# A nanobody against a Bordetella RNA 2',3'-cyclic phosphodiesterase

The starting design was a 123-residue nanobody that lay across helices and loops of its target, the RNA 2',3'-cyclic phosphodiesterase from Bordetella. Nothing was measured in the laboratory: all structures and effects on binding were computed.

Target sequence: MPSGHNRPMAIPSYAGSARLFFALWPSAALAGQLAAWARHAQPYCGGRIMRADTLHITLAFLGPASPARTRQLIDYTRQSRIAPGEIRIARYGSFKRPRIIWAGPEGRHEALAALHEQIWRDIAPLGWIQEEPDFTPHVTLLRKASGFEPPDPPGALDWPYAHFCLMASEPGGQSRYRELARSR

Starting binder: EVQLLESGGGEVQPGGSLRLSCAASGFAVGDNLMSWYRQAPGKQREWVSVIDISGFLLYAESVKGRFTISRDNAKNTLYLQMSSLRAEDTAVYYCVRVGRPPDRRLRRWELYWGQGTLVTVKP

Numbering runs sequentially along each chain, without an antibody scheme. The binder's Leu33, Tyr37, Trp47, Val50 and Val98 gathered around target Pro125. CDR2 faced target Asp75, Tyr76 and Gln79, while CDR3 reached target Glu117, Trp120 and Arg121. Each step modified the best design so far, called the incumbent.

## The CDR2 and CDR3 flanks

Step 1. Phe56Glu + Leu58Phe left the binder's predicted hold on the target far looser. In CDR2, Phe56 had rested against target Tyr76 and Gln79, and Leu58 against target Asp75 and Tyr76. The variant could not be placed reliably. An acid near Asp75 or a bulkier ring may have been unwelcome, but the effects were not separable.

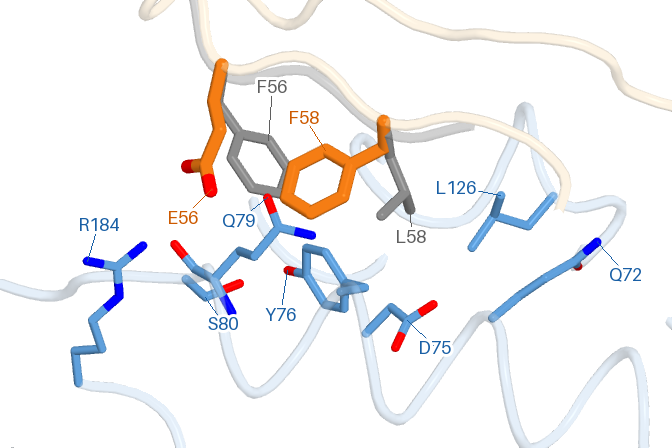
Phe56Glu + Leu58Phe on the earlier pose, with old side chains gray, new ones orange and target residues, including Asp75, Tyr76 and Gln79, blue. The close-ups each come from a single predicted structure, whose polar contacts are dashed; some don't hold up in repeat predictions, and the text doesn't count them.

Step 2. The binder was changed by Arg108Thr, and severe impairment of modelled binding followed. This CDR3 arginine had leaned on target Gln130, and with threonine no dependable complex emerged. A short, branched side chain may have lacked the reach or altered the loop's shape.

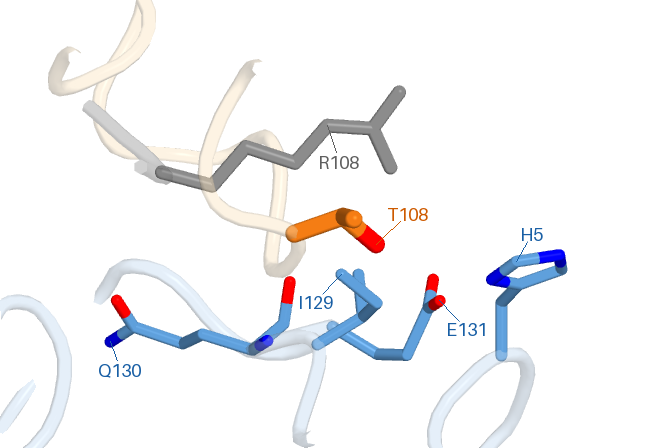
Arg108Thr on the earlier pose, near target Ile129, Gln130 and Glu131.

Step 3. Phe56Glu + Arg107Lys greatly weakened the predicted interaction, leaving the binder's position uncertain. Arg107 in CDR3 had only grazed target Gln130 and Pro133. Glutamate again removed the ring that met target Tyr76 and Gln79, making it the likelier cause, although it was never tried alone.

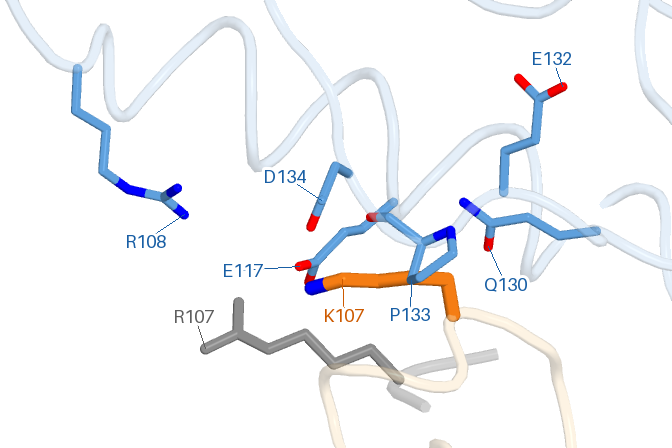
Arg107Lys on the earlier pose, near target Gln130, Pro133 and Asp134.

Step 4. The Leu106Val + Trp109Tyr variant was predicted to bind far less tightly than the incumbent. In CDR3, Leu106 had merely brushed target Pro133, whereas Trp109 had lain against target Trp120 and Arg121 and hydrogen-bonded to the Glu117 backbone. No trustworthy arrangement was found, perhaps because tyrosine could not reproduce the indole's breadth and bonding geometry.

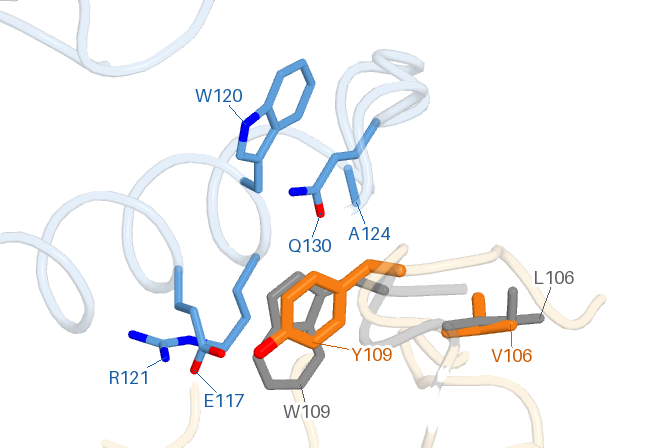
Leu106Val + Trp109Tyr with target Glu117, Trp120 and Arg121.

Step 5. Asp52Leu made the predicted hold far tighter and was carried forward. The CDR2 aspartate had sat close to target Asp122, like charge against like. Leucine instead packed against target Tyr76, plausibly exchanging repulsion for nonpolar contact. Elsewhere, binder Ile53 met target Arg121, and binder Glu61 no longer lay near the similarly charged target Asp75.

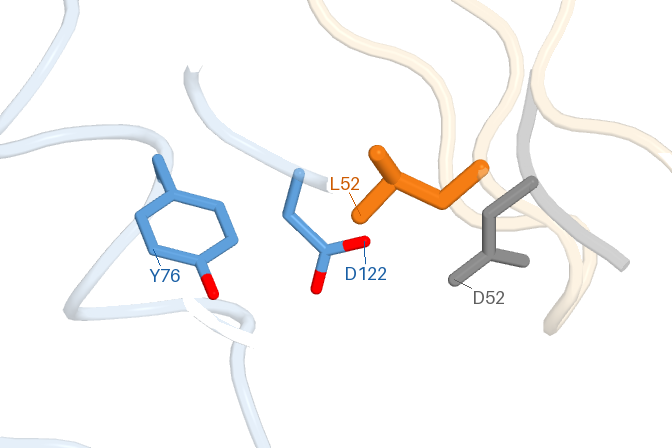
Asp52Leu with target Tyr76 and Asp122.

Step 6. The replacement Phe56Ile had essentially no net effect on computed binding, so the incumbent stayed. Isoleucine touched target Gln79 as phenylalanine had, suggesting that this contact needed no aromatic ring. Added packing of binder Leu52 against target Asp122, and binder Arg107 against target Pro133, brought no evident advantage.

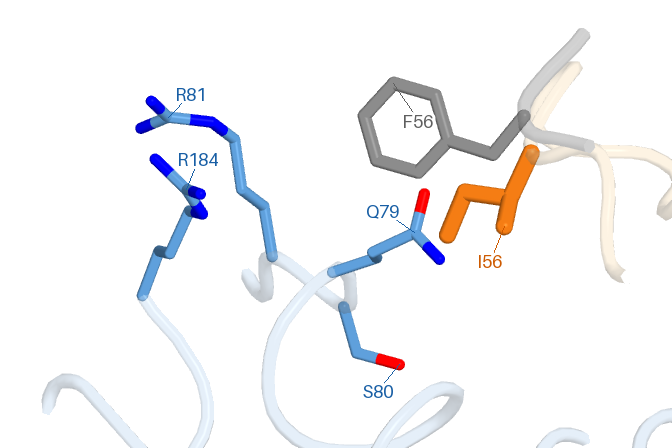
Phe56Ile with target Gln79, Ser80 and Arg81.

Step 7. Phe56Asn + Leu58Ile sharply weakened the modelled interaction. Binder Asn56 formed a hydrogen bond to the backbone of target Gln79 in place of the earlier packing, while Ile58 kept target Tyr76 but lost Asp75. The polar bond apparently did not repay the lost packing, though neither replacement could be blamed individually.

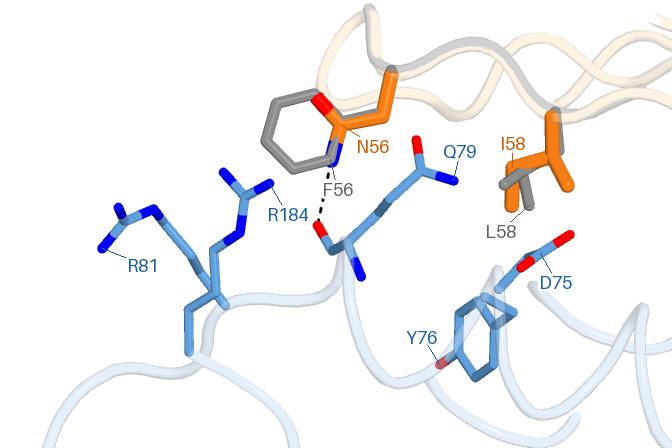
Phe56Asn + Leu58Ile with target Asp75, Tyr76 and Gln79.

## Around target Pro125 and the adjoining loop

Step 8. The Val98Met + Leu111Phe variant was expected to bind much less tightly than the incumbent. Both original CDR3 residues had contacted target Pro125, and Leu111 also met target Ala124. The variant had no convincing placement, possibly because larger side chains crowded a close fit.

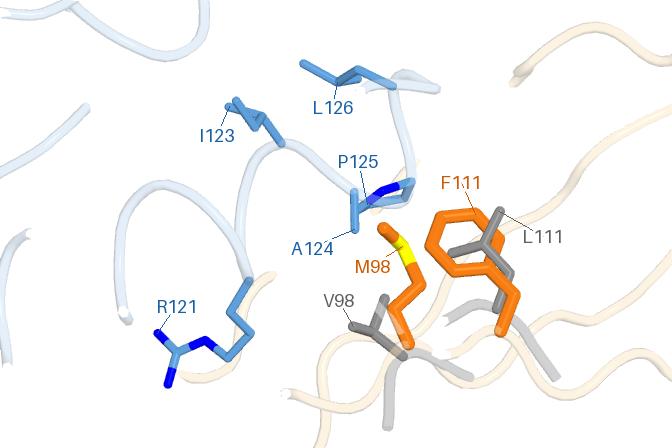
Val98Met + Leu111Phe on the earlier pose, near target Ala124 and Pro125.

Step 9. Leu33Tyr + Val50Asp left the computed hold far looser, with no reliable binding geometry. Leu33 in CDR1 had covered target Arg121, Asp122 and Pro125, and Val50 in CDR2 had met the same proline. Burying a carboxylate against that nonpolar ring would probably be costly, and tyrosine may also have been too large.

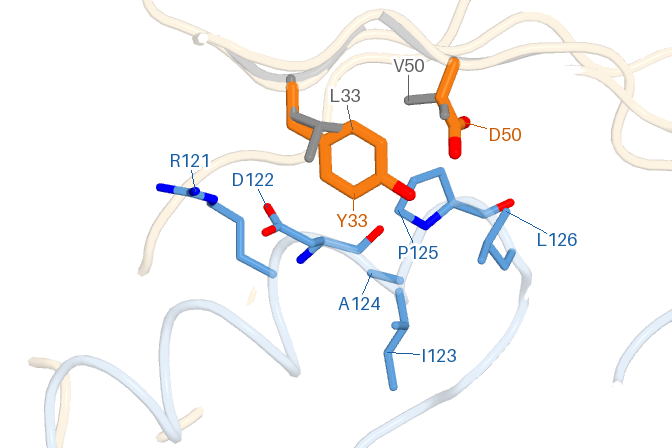
Leu33Tyr + Val50Asp on the earlier pose, near target Arg121, Asp122 and Pro125.

Step 10. The binder was changed by Arg108Val, and predicted binding was badly impaired. In this incumbent, Arg108 made only glancing contact with target Gln130, too little to explain why the variant could not be positioned. Valine and the earlier threonine are both uncharged and beta-branched, so charge or loop conformation may have mattered.

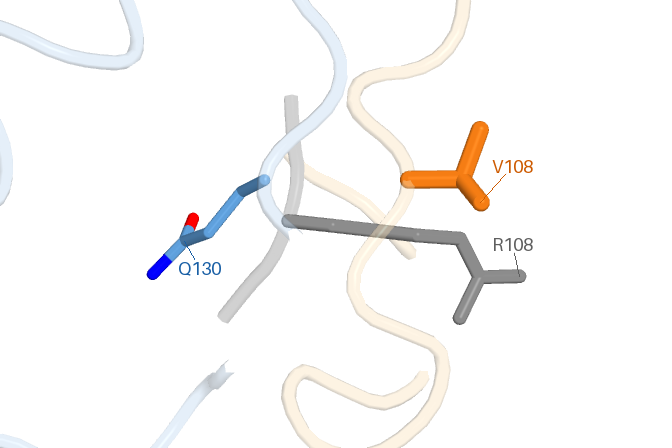
Arg108Val with target Gln130.

Step 11. Trp109Phe + Leu111His greatly weakened the computed interaction, and the new contacts could not be established. Phenylalanine had no donor for binder Trp109's hydrogen bond to the target Glu117 backbone, and less surface for target Trp120 and Arg121. Histidine introduced polarity where leucine had met target Ala124 and Pro125. Either change could have been responsible.

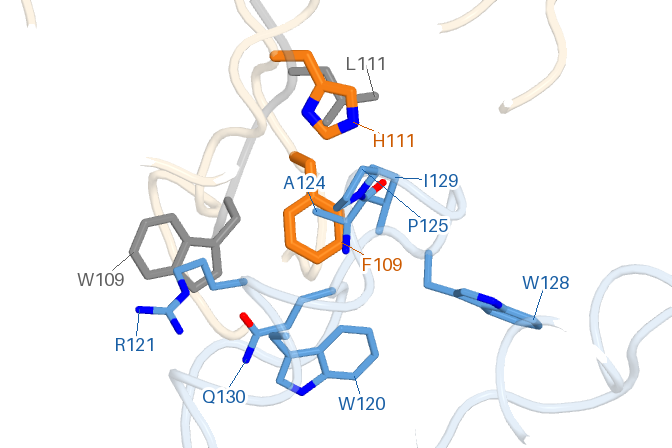
Trp109Phe + Leu111His on the earlier pose, near target Trp120, Arg121, Ala124 and Pro125.

## CDR1 and target Asp122

Step 12. The Leu33His + Pro102Arg variant was predicted to bind more tightly and became the incumbent. Binder His33 retained leucine's packing against target Arg121, Asp122 and Pro125 and added a hydrogen bond to Asp122. Position 102 in CDR3 had no persistent target contact before or after.

The binder also shifted: its Leu111 reached target Ile129, its Trp47 left target Pro125, and its Ile53 left target Arg121. The new hydrogen bond was an attractive explanation, but removing a proline could have reshaped CDR3, so the credit belonged to the pair.

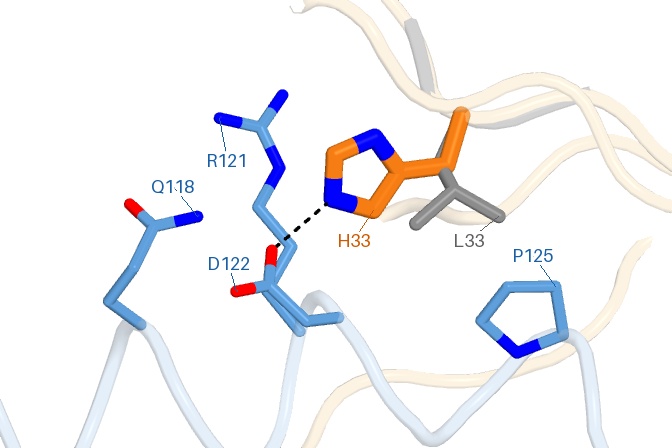
Leu33His with target Arg121, Asp122 and Pro125, the old binder laid onto the new pose.

Step 13. His33Arg left the modelled hold much looser. Arginine might have paired with target Asp122, yet no credible complex replaced the one in which histidine packed and hydrogen-bonded there. The longer side chain may have fitted poorly or been repelled by target Arg121.

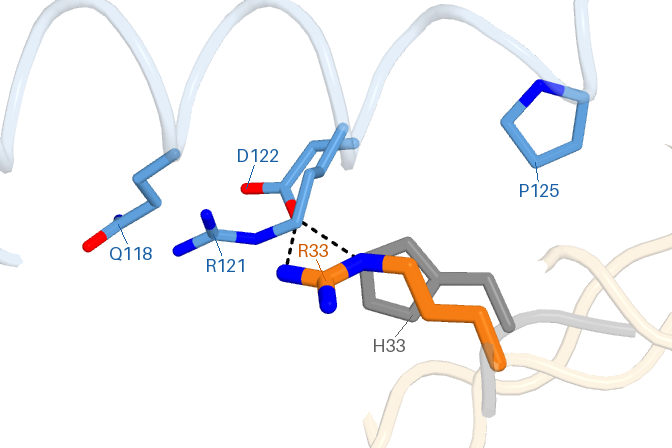
His33Arg with target Gln118, Arg121, Asp122 and Pro125.

## The base of CDR3 and the CDR2 edge

Step 14. The replacement Tyr112Leu impaired predicted binding. Neither residue at this CDR3 position touched the target consistently. Binder Ser35 gained a hydrogen bond to the backbone of target Pro125 and binder Trp109 gained packing against target Glu117, but binder Leu52 lost target Tyr76. The contacts gave no clear explanation, and the effect was probably indirect.

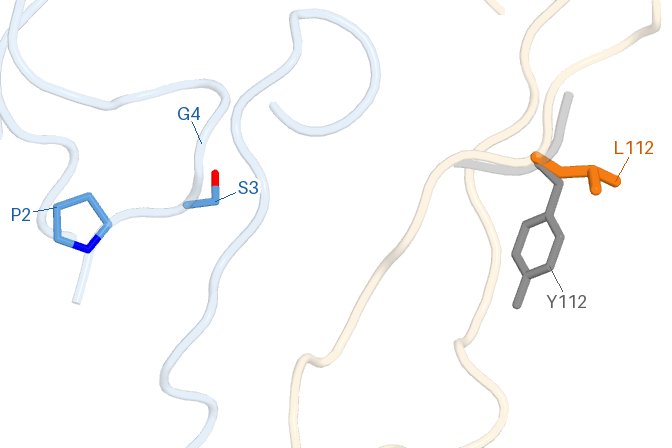
Tyr112Leu with target Pro2, Ser3 and Gly4.

Step 15. Phe56Ile strengthened the predicted interaction and was kept. In this incumbent, Phe56 had touched target Tyr76 and Gln79. Isoleucine retained only Gln79, while the backbone of neighbouring binder Leu57 gained a hydrogen bond to that glutamine. The same replacement had been neutral in step 6, so its value apparently depended on the setting created by Leu33His + Pro102Arg.

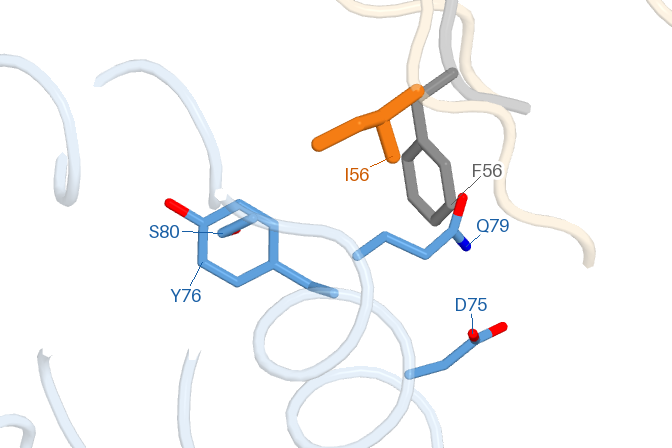
Phe56Ile with target Asp75, Tyr76, Gln79 and Ser80.

## The whole interface

The best design carried Leu33His + Asp52Leu + Phe56Ile + Pro102Arg. It was predicted to bind far better than the start, with a confidently modelled interface.

Final binder: EVQLLESGGGEVQPGGSLRLSCAASGFAVGDNHMSWYRQAPGKQREWVSVILISGILLYAESVKGRFTISRDNAKNTLYLQMSSLRAEDTAVYYCVRVGRPRDRRLRRWELYWGQGTLVTVKP

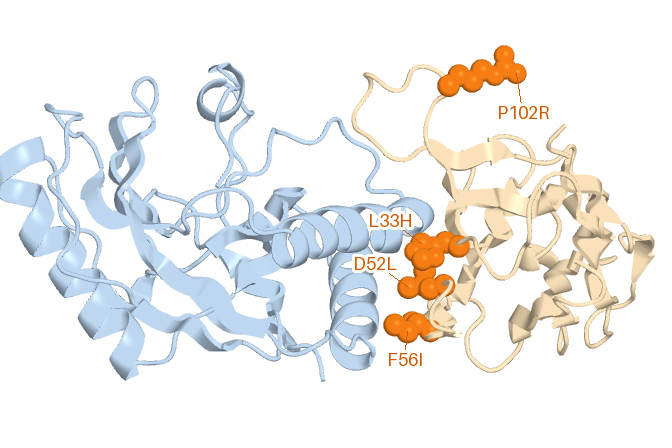
The final complex, with the target pale blue, the binder pale orange and side chains differing from the start as orange spheres.

The predictions favored compact nonpolar side chains against target Pro125, supplied by binder Val50 and Val98, with binder Tyr37 bonding to the proline's backbone. At binder position 33 they favored histidine, introduced together with Arg102, which both packed and bonded to target Asp122.

Along the target helix bearing Asp75, Tyr76 and Gln79, they favored aliphatic binder residues Leu52, Ile56 and Leu58, while binder Lys64 formed a salt bridge to Asp75. In CDR3 they favored keeping Trp109 against target Trp120 and Arg121, Leu111 against target Ile129, and Arg107, which finally bonded through its backbone to target Glu131 and Glu132 and paired with Asp134.

The predictions argued against an acid at binder position 52, arginine at 33, short branched residues at 108 and leucine at 112, although the last two positions made little direct contact. Less certainly, because these came in pairs, they disfavored acids at binder positions 50 and 56, extra bulk around target Pro125, and smaller rings in place of binder Trp109.